Interviewer: The target is a DUF3168 domain-containing protein from Betaproteobacteria: MIQQDLFAALAGVAGGRVYPNVAPNNVQKPYVVYARVSSAPENTLADGAPIENTRLQVDCFDITYAAAVALAETVKAAMKSSAITHVLLLEQDQFEPEALLHRVILDFSIWN

The starting antibody Fv, with heavy (HC) and light (LC) chains each numbered sequentially, is: VH: QVQLVQSGAELKKPGASVKLSCKASGYNFTDDVASWVKQATGQGLEWIGEIVFSNGLAYYNEKFKGRATLTADKSTSTAYMELRSLRSEDSAVYFCARLLYEDSKWIWGTGTTVTVSS VL: DIQMTQSPSSLSASVGDRVTITCKASDHIFRFLAWYQQKPGQAPRLLISGASRLATGVPSRFSGSGTGKDYTLTISSLQPEDFATYYCQQNVKPPTTFGGGTKVEIK

Predicted complex (target, then binder):
Amino acid sequence: MIQQDLFAALAGVAGGRVYPNVAPNNVQKPYVVYARVSSAPENTLADGAPIENTRLQVDCFDITYAAAVALAETVKAAMKSSAITHVLLLEQDQFEPEALLHRVILDFSIWN
Amino acid sequence: QVQLVQSGAELKKPGASVKLSCKASGYNFTDDVASWVKQATGQGLEWIGEIVFSNGLAYYNEKFKGRATLTADKSTSTAYMELRSLRSEDSAVYFCARLLYEDSKWIWGTGTTVTVSS
Amino acid sequence: DIQMTQSPSSLSASVGDRVTITCKASDHIFRFLAWYQQKPGQAPRLLISGASRLATGVPSRFSGSGTGKDYTLTISSLQPEDFATYYCQQNVKPPTTFGGGTKVEIK
């Protein structure tokens, strides 16, 4: 199950503060939120077997810009060391002014 | 209570290097960030850089890039700042600050005085 | 880099006066703004974070406001212990930068 594989890959990131879809209220910083954006079945001519392509958004939140970027680098390293076939499509810096947090958005394409 | 212990005063000649330390105690940091700030006598505050302990990622003020190196030792909870090719204008108090996530605030050390005699 | 312009550079006021210090950023900093107090021979002390969040242990006579590029620190009734230099700091992006400081002198 892709959800279990994602949780296992990211379990050590941000002191384990990794949440699907939405973080708890008053969550301790830093933290990570991930969400599936889409899943589509896809066949490749290379192996002939059905595979599924999933678009995954991973949001990295921290108090300073440098720390949010470092958290994003940690997420990328965790994905690279996992068994999950993936590619990073986009990395984008943003802010959450109401929460006073820096946010780095990672958009992955995943095949399982 | 969290304490930041900075290394002792330094007297250096132009062209030398200095390596300053900033050790935290009284708190078990799980996510650790250190920032370094310069203040020359009678002057304002100038940011040197920031280091994230988890992966050693450091950001530098361009003014100090190439001469300053930030490092961190997670096992001793110690941040280091090395400044090379010292000049007389590097004479200053150098503060370290560490991010206390629980309160979302920086805890400051008492500073280290560096004197570069020309 | 984001420049922080702080004014006035110094002021003299009496105990009980209302004191206002301003800080202007060269670009939007989205309330990622802190105010510090520094007394001679000491490290800076955090007063306010997030433009308006009072730090623990800071008296309620200190307040902060502002959005966008323009921010204000107010001391509603100046006390003798408020004689110090005050700095604003942005932390929206590196290099994090400070205002030039405001020295508050008690008449």

Designer: All structures and binding changes here are computational predictions, not measurements.

Interviewer: What does HC Y101→V, in CDR-H3, do?

Designer: It is predicted to diminish binding sharply. Tyrosine lies against target K29, P30, D62 and I63 and hydrogen-bonds to D62. Valine lacks both the reach and the hydroxyl, which may be why no reliable complex emerges.

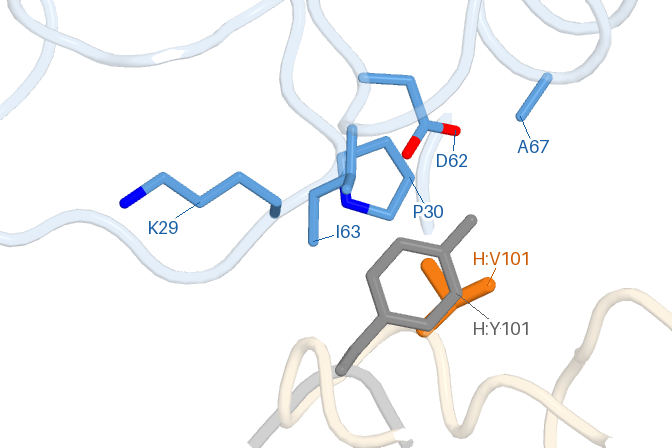
HC Y101→V overlaid on the earlier pose near target K29, P30, D62 and I63, with the old side chain gray, the new orange and the target blue. The close-ups each come from a single predicted structure, whose polar contacts are dashed; the text follows the consensus of the predictions, so the two can differ.

Interviewer: And LC V92→L, in CDR-L3?

Designer: That is predicted to boost binding, and it enters the working design. Both residues touch target F95, but the longer leucine probably fits the aromatic ring more snugly.

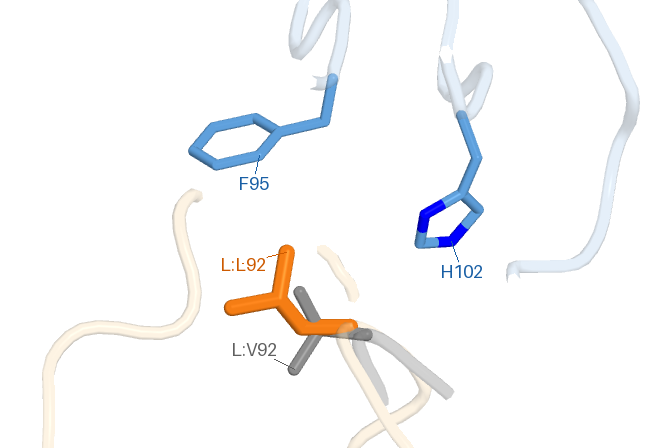
LC V92→L beside target F95 and H102.

Interviewer: How about HC L57→F + LC F30→Y + LC N91→E?

Designer: The calculation favors it, so all three mutations stay. In CDR-H2, HC F57 adds A66 to leucine's contacts with target helix residues V69 and A70. In CDR-L1, LC Y30 reaches target P97 as well as F95, while LC E91 retains the backbone hydrogen bond to target H102. HC N55 gains a hydrogen bond to target T74, though a few neighboring contacts disappear. Broader aromatic coverage may help, but no single mutation can take the credit.

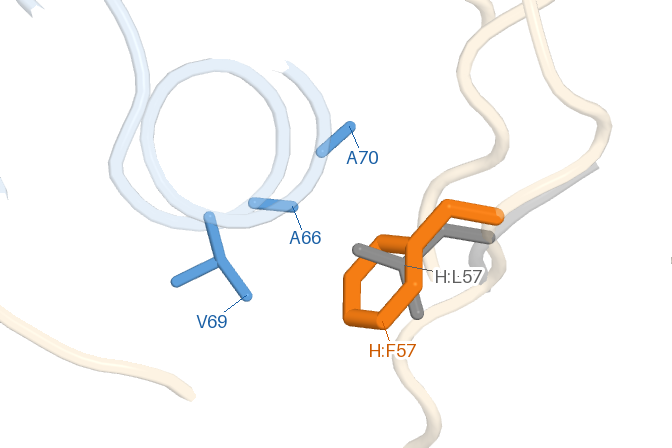
HC L57→F against target A66, V69 and A70.

Interviewer: What about HC Y101→N + LC L92→M?

Designer: This variant is inferior by the score. HC N101 hydrogen-bonds to the backbone of target K29 and still touches I63, but gives up P30 and D62. LC M92 stays on target F95, while LC Y30 loses P97. The new bond probably cannot replace what tyrosine supplies.

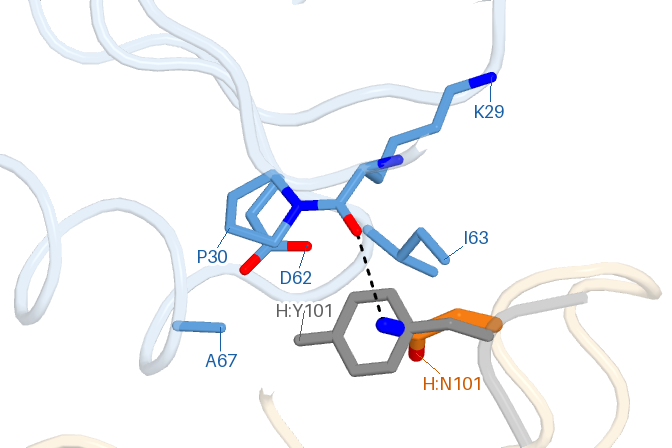
HC Y101→N among target K29, P30, D62 and I63.

Interviewer: And HC L99→Y + LC F32→P + LC L92→Q?

Designer: It is predicted to bind much worse. LC F32, in CDR-L1, spans target F95, P97, L100, L101 and H102, whereas proline keeps only F95. Polar LC Q92 leaves F95 and just grazes H102, and HC Y99 touches target I63 as leucine does. Despite new contacts from LC R31 and R53, poorer coverage of this largely hydrophobic patch is the likely cost.

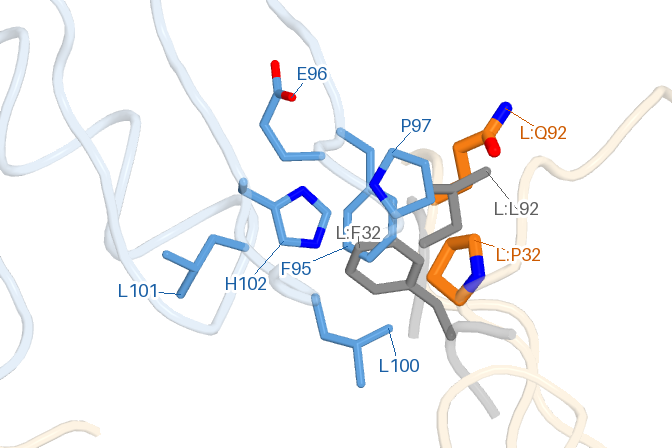
LC F32→P + LC L92→Q near target F95, P97, L100 and H102.

Interviewer: What comes of HC D31→W + LC F32→V + LC P94→N?

Designer: The calculation strongly disfavors it and finds no dependable placement. The mutations remove HC D31's salt bridge to target R17, the LC F32 ring, and the proline that rests on target Y65. Any of these losses could matter.

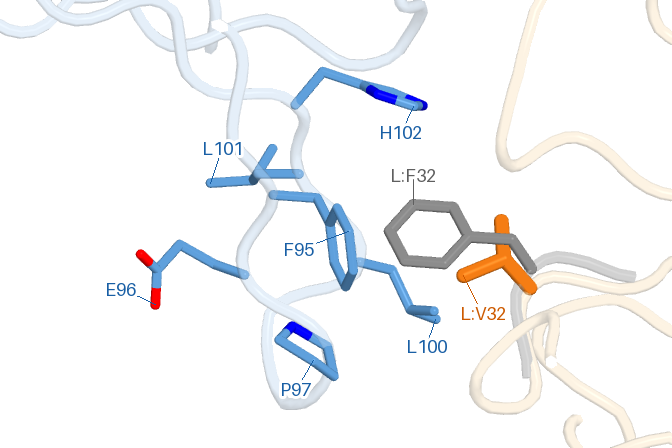
LC F32→V overlaid on the earlier pose near target F95, L100 and H102.

Interviewer: How does HC Y59→R + HC Y101→D + LC Y30→V fare?

Designer: It is predicted to be very damaging, with no trustworthy structure. Interface tyrosines vanish together, including HC Y59 from target Y65 and A66. Aspartate at HC 101 might also repel target D62.

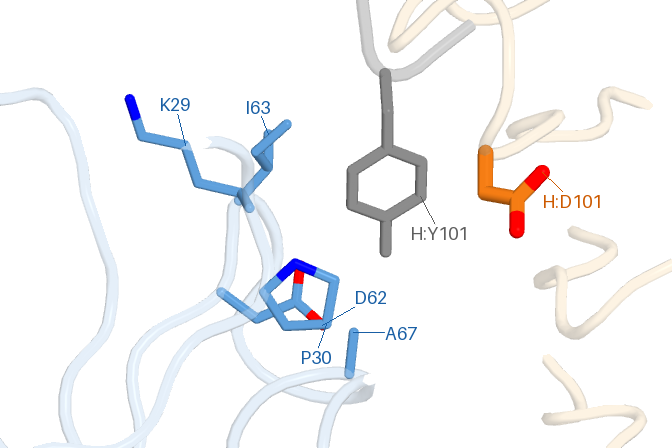
HC Y101→D overlaid on the earlier pose near target K29, D62 and I63.

Interviewer: And HC Y101→E + LC R53→G + LC L92→N?

Designer: That is far inferior by the score, and its pose is uncertain. LC R53 has no stable target contact to lose. I suspect the acid near target D62 and the polar replacement for the leucine on target F95.

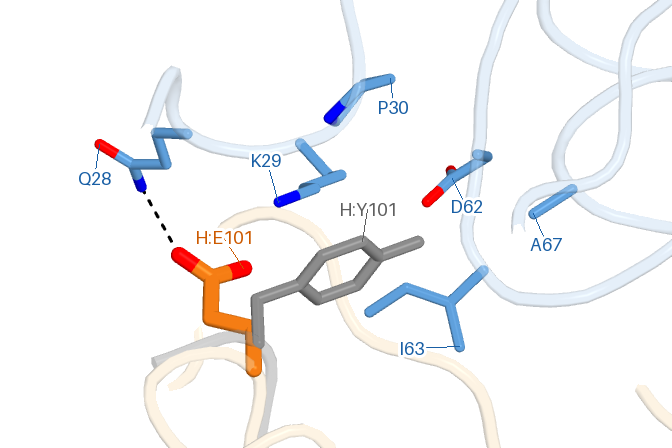
HC Y101→E near target K29, P30, D62 and I63.

Interviewer: What about HC W106→H + LC Y30→F + LC L92→Y?

Designer: Predicted binding diminishes greatly, and no convincing complex forms. HC W106, in CDR-H3, normally rests on target T64, and both LC positions border target F95. The starting design accommodates LC F30, making the smaller histidine or bulkier tyrosine likelier causes.

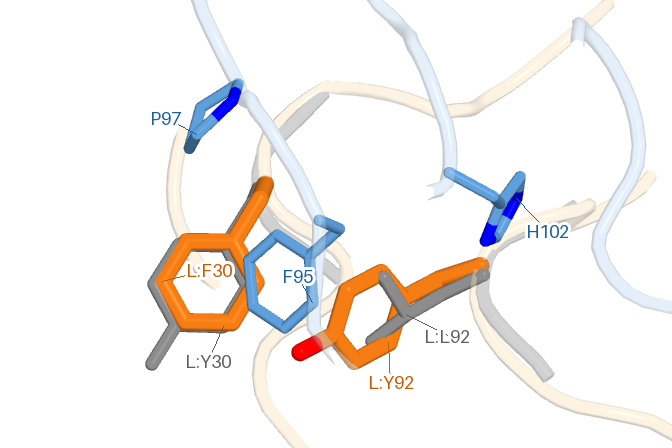
LC L92→Y + LC Y30→F overlaid on the earlier pose near target F95, P97 and H102.

Interviewer: And HC S104→L, in CDR-H3?

Designer: It is predicted to be tolerated, with essentially no change. Serine only brushes target I63, while leucine settles against it. The added contact brings no evident benefit, so the working design keeps serine.

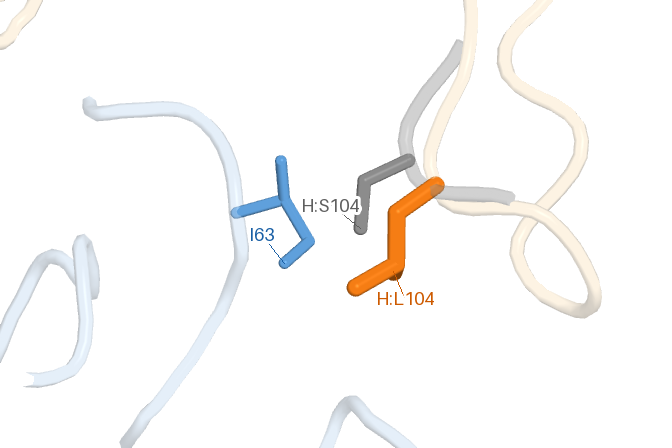
HC S104→L beside target I63.

Interviewer: What happens with LC Y30→L + LC F32→M + LC P94→W?

Designer: The variant is predicted to bind far worse and has no reliable pose. Leucine and methionine are hydrophobic, but may not reproduce the fit of flat rings around target F95 and P97. Tryptophan could also crowd target Y65.

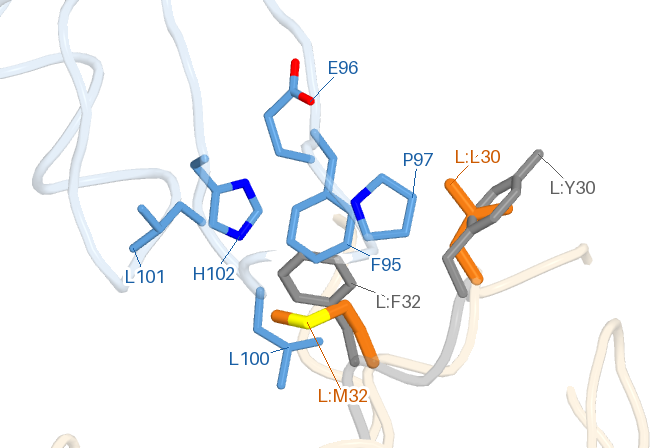
LC F32→M + LC Y30→L near target F95, P97 and L100.

Interviewer: How about LC G50→P, in CDR-L2?

Designer: The calculation disfavors it. Proline makes fuller contact with target L100 than glycine does, but LC Y30 loses target P97. Its rigid backbone may shift the neighboring loops.

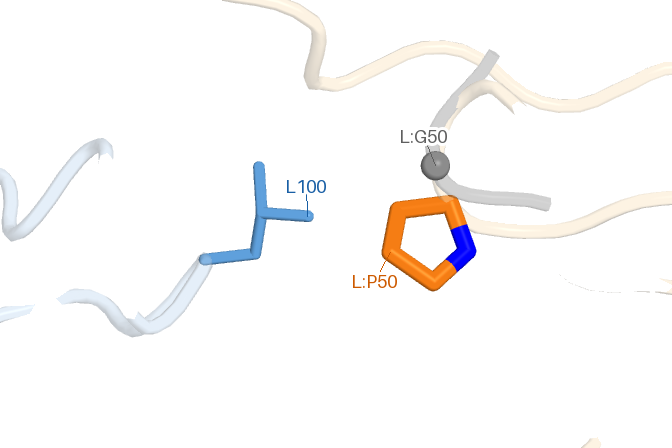
LC G50→P beside target L100.

Interviewer: And HC Y101→F + HC S104→Y?

Designer: This pair is predicted to be highly damaging. HC F101 keeps only target I63, losing K29, P30 and the D62 hydrogen bond, and HC Y104 also leans on I63. The missing hydroxyl may matter, or the added ring may displace its neighbor.

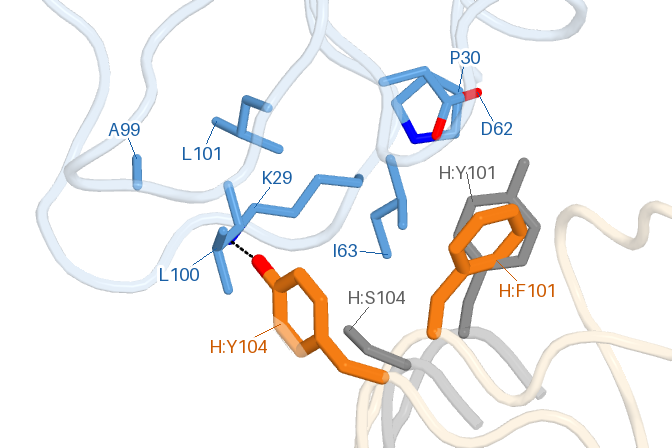
HC Y101→F + HC S104→Y near target K29, P30, D62 and I63.

Interviewer: What of HC F57→W + HC Y59→R?

Designer: By the score, it is greatly inferior. HC W57 touches the same target residues as phenylalanine, while HC R59 keeps target Y65 but loses A66. A flexible, charged side chain may suit this nonpolar helix face poorly, though tryptophan's bulk could contribute.

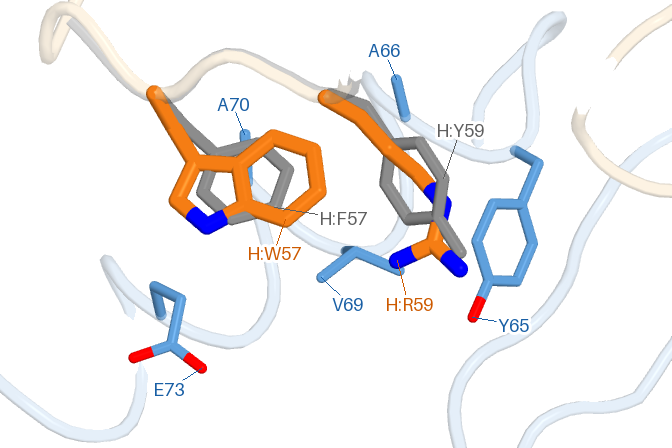
HC F57→W + HC Y59→R against target Y65, A66, V69 and A70.

Interviewer: And HC V33→Y + HC Y101→E?

Designer: It is predicted to bind worse. HC E101 loses tyrosine's contacts and brings a negative charge close to target D62. In CDR-H1, HC Y33 contacts target A67 more fully than valine and takes over hydrogen bonding to D62. That may partly compensate, since the loss is milder than in the other HC E101 variant.

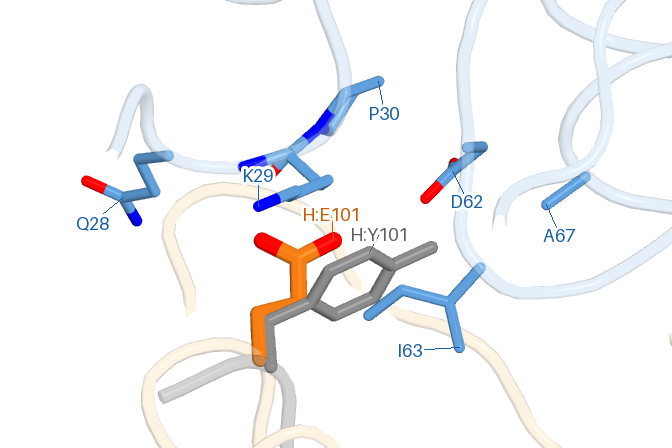
HC Y101→E beside target K29, D62, I63 and A67.

Interviewer: What does HC W106→H do alone?

Designer: It is strongly disfavored by the calculation, leaving no credible pose. This mutation could therefore account for the earlier result with LC Y30→F + LC L92→Y. Tryptophan's only target partner is T64, so its large ring may also support the antibody's loop structure.

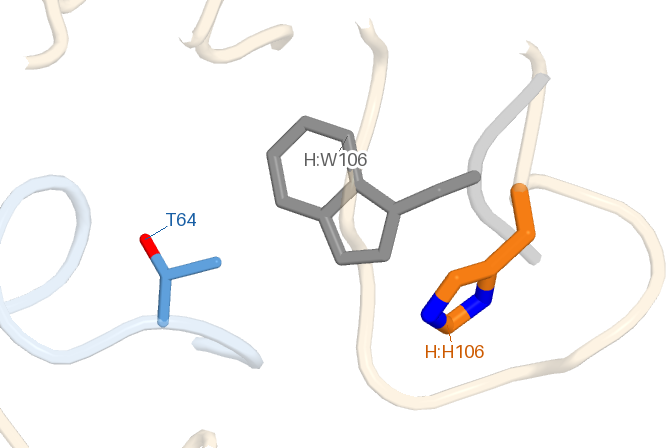
HC W106→H overlaid on the earlier pose beside target T64.

Interviewer: And LC F32→I?

Designer: Predicted binding diminishes steeply. Isoleucine retains target F95 but loses P97, L100, L101 and H102, and LC E91's backbone bond to H102 disappears. Hydrophobicity alone seems insufficient without the ring's reach and shape.

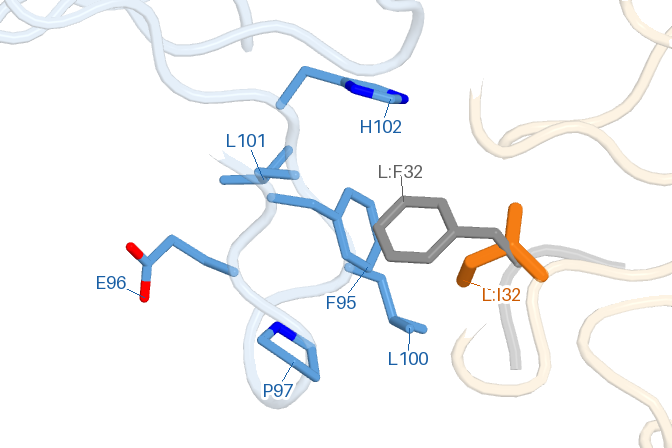
LC F32→I among target F95, P97, L100, L101 and H102.

Interviewer: What about HC G56→D + HC A58→T, in CDR-H2?

Designer: The pair is predicted to be advantageous and joins the working design. Neither position contacts the target consistently, before or after, so contacts do not explain the gain. They flank HC F57 and might influence its loop's shape.

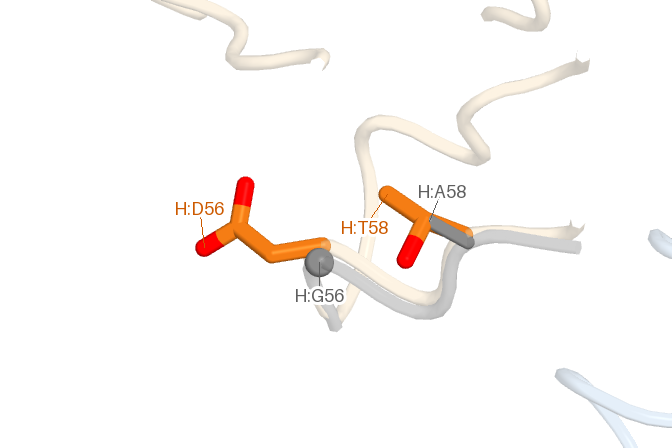
HC G56→D + HC A58→T, with no target residue close enough to draw.

Interviewer: Which design comes out best overall?

Designer: The one carrying HC G56→D + HC L57→F + HC A58→T + LC F30→Y + LC N91→E + LC V92→L. It has a confidently modelled interface and is predicted to bind far better than the start: VH: QVQLVQSGAELKKPGASVKLSCKASGYNFTDDVASWVKQATGQGLEWIGEIVFSNDFTYYNEKFKGRATLTADKSTSTAYMELRSLRSEDSAVYFCARLLYEDSKWIWGTGTTVTVSS VL: DIQMTQSPSSLSASVGDRVTITCKASDHIYRFLAWYQQKPGQAPRLLISGASRLATGVPSRFSGSGTGKDYTLTISSLQPEDFATYYCQQELKPPTTFGGGTKVEIK

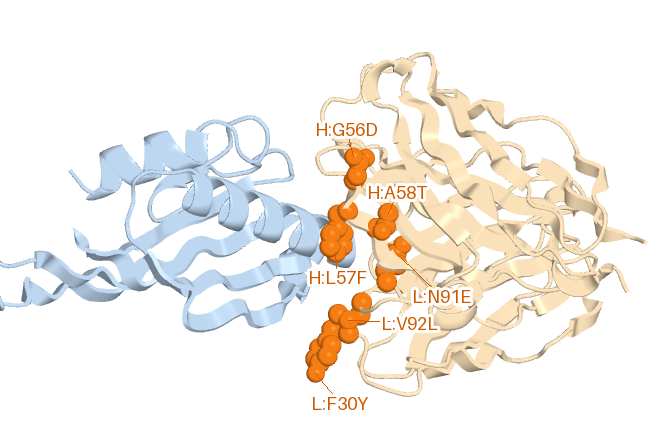
The final complex, with the target pale blue, the binder pale orange and side chains that differ from the start as orange spheres.

Interviewer: What does this target want from a binder?

Designer: The predictions favor well-fitted aromatic side chains: tyrosine at HC 101 against target K29, P30, D62 and I63, tryptophan at HC 106 on target T64, and phenylalanine at LC 32 across the patch from target F95 to H102. Each has a single substitution that is predicted to be very damaging.

Around these, they favor leucine at LC 92 on target F95. The best design also has LC Y30 beside it, and HC F57, HC Y59 and LC P94 on the target helix, though their separate contributions are untested. Its polar contacts include HC D31 with target R17, HC E50 with T64, HC N55 with A70 and T74, and the LC E91 backbone with H102.

The predictions argue against shrinking the central rings, placing an acid near target D62, or putting proline at LC 50. An extra contact is not enough in itself, particularly when it costs an existing one.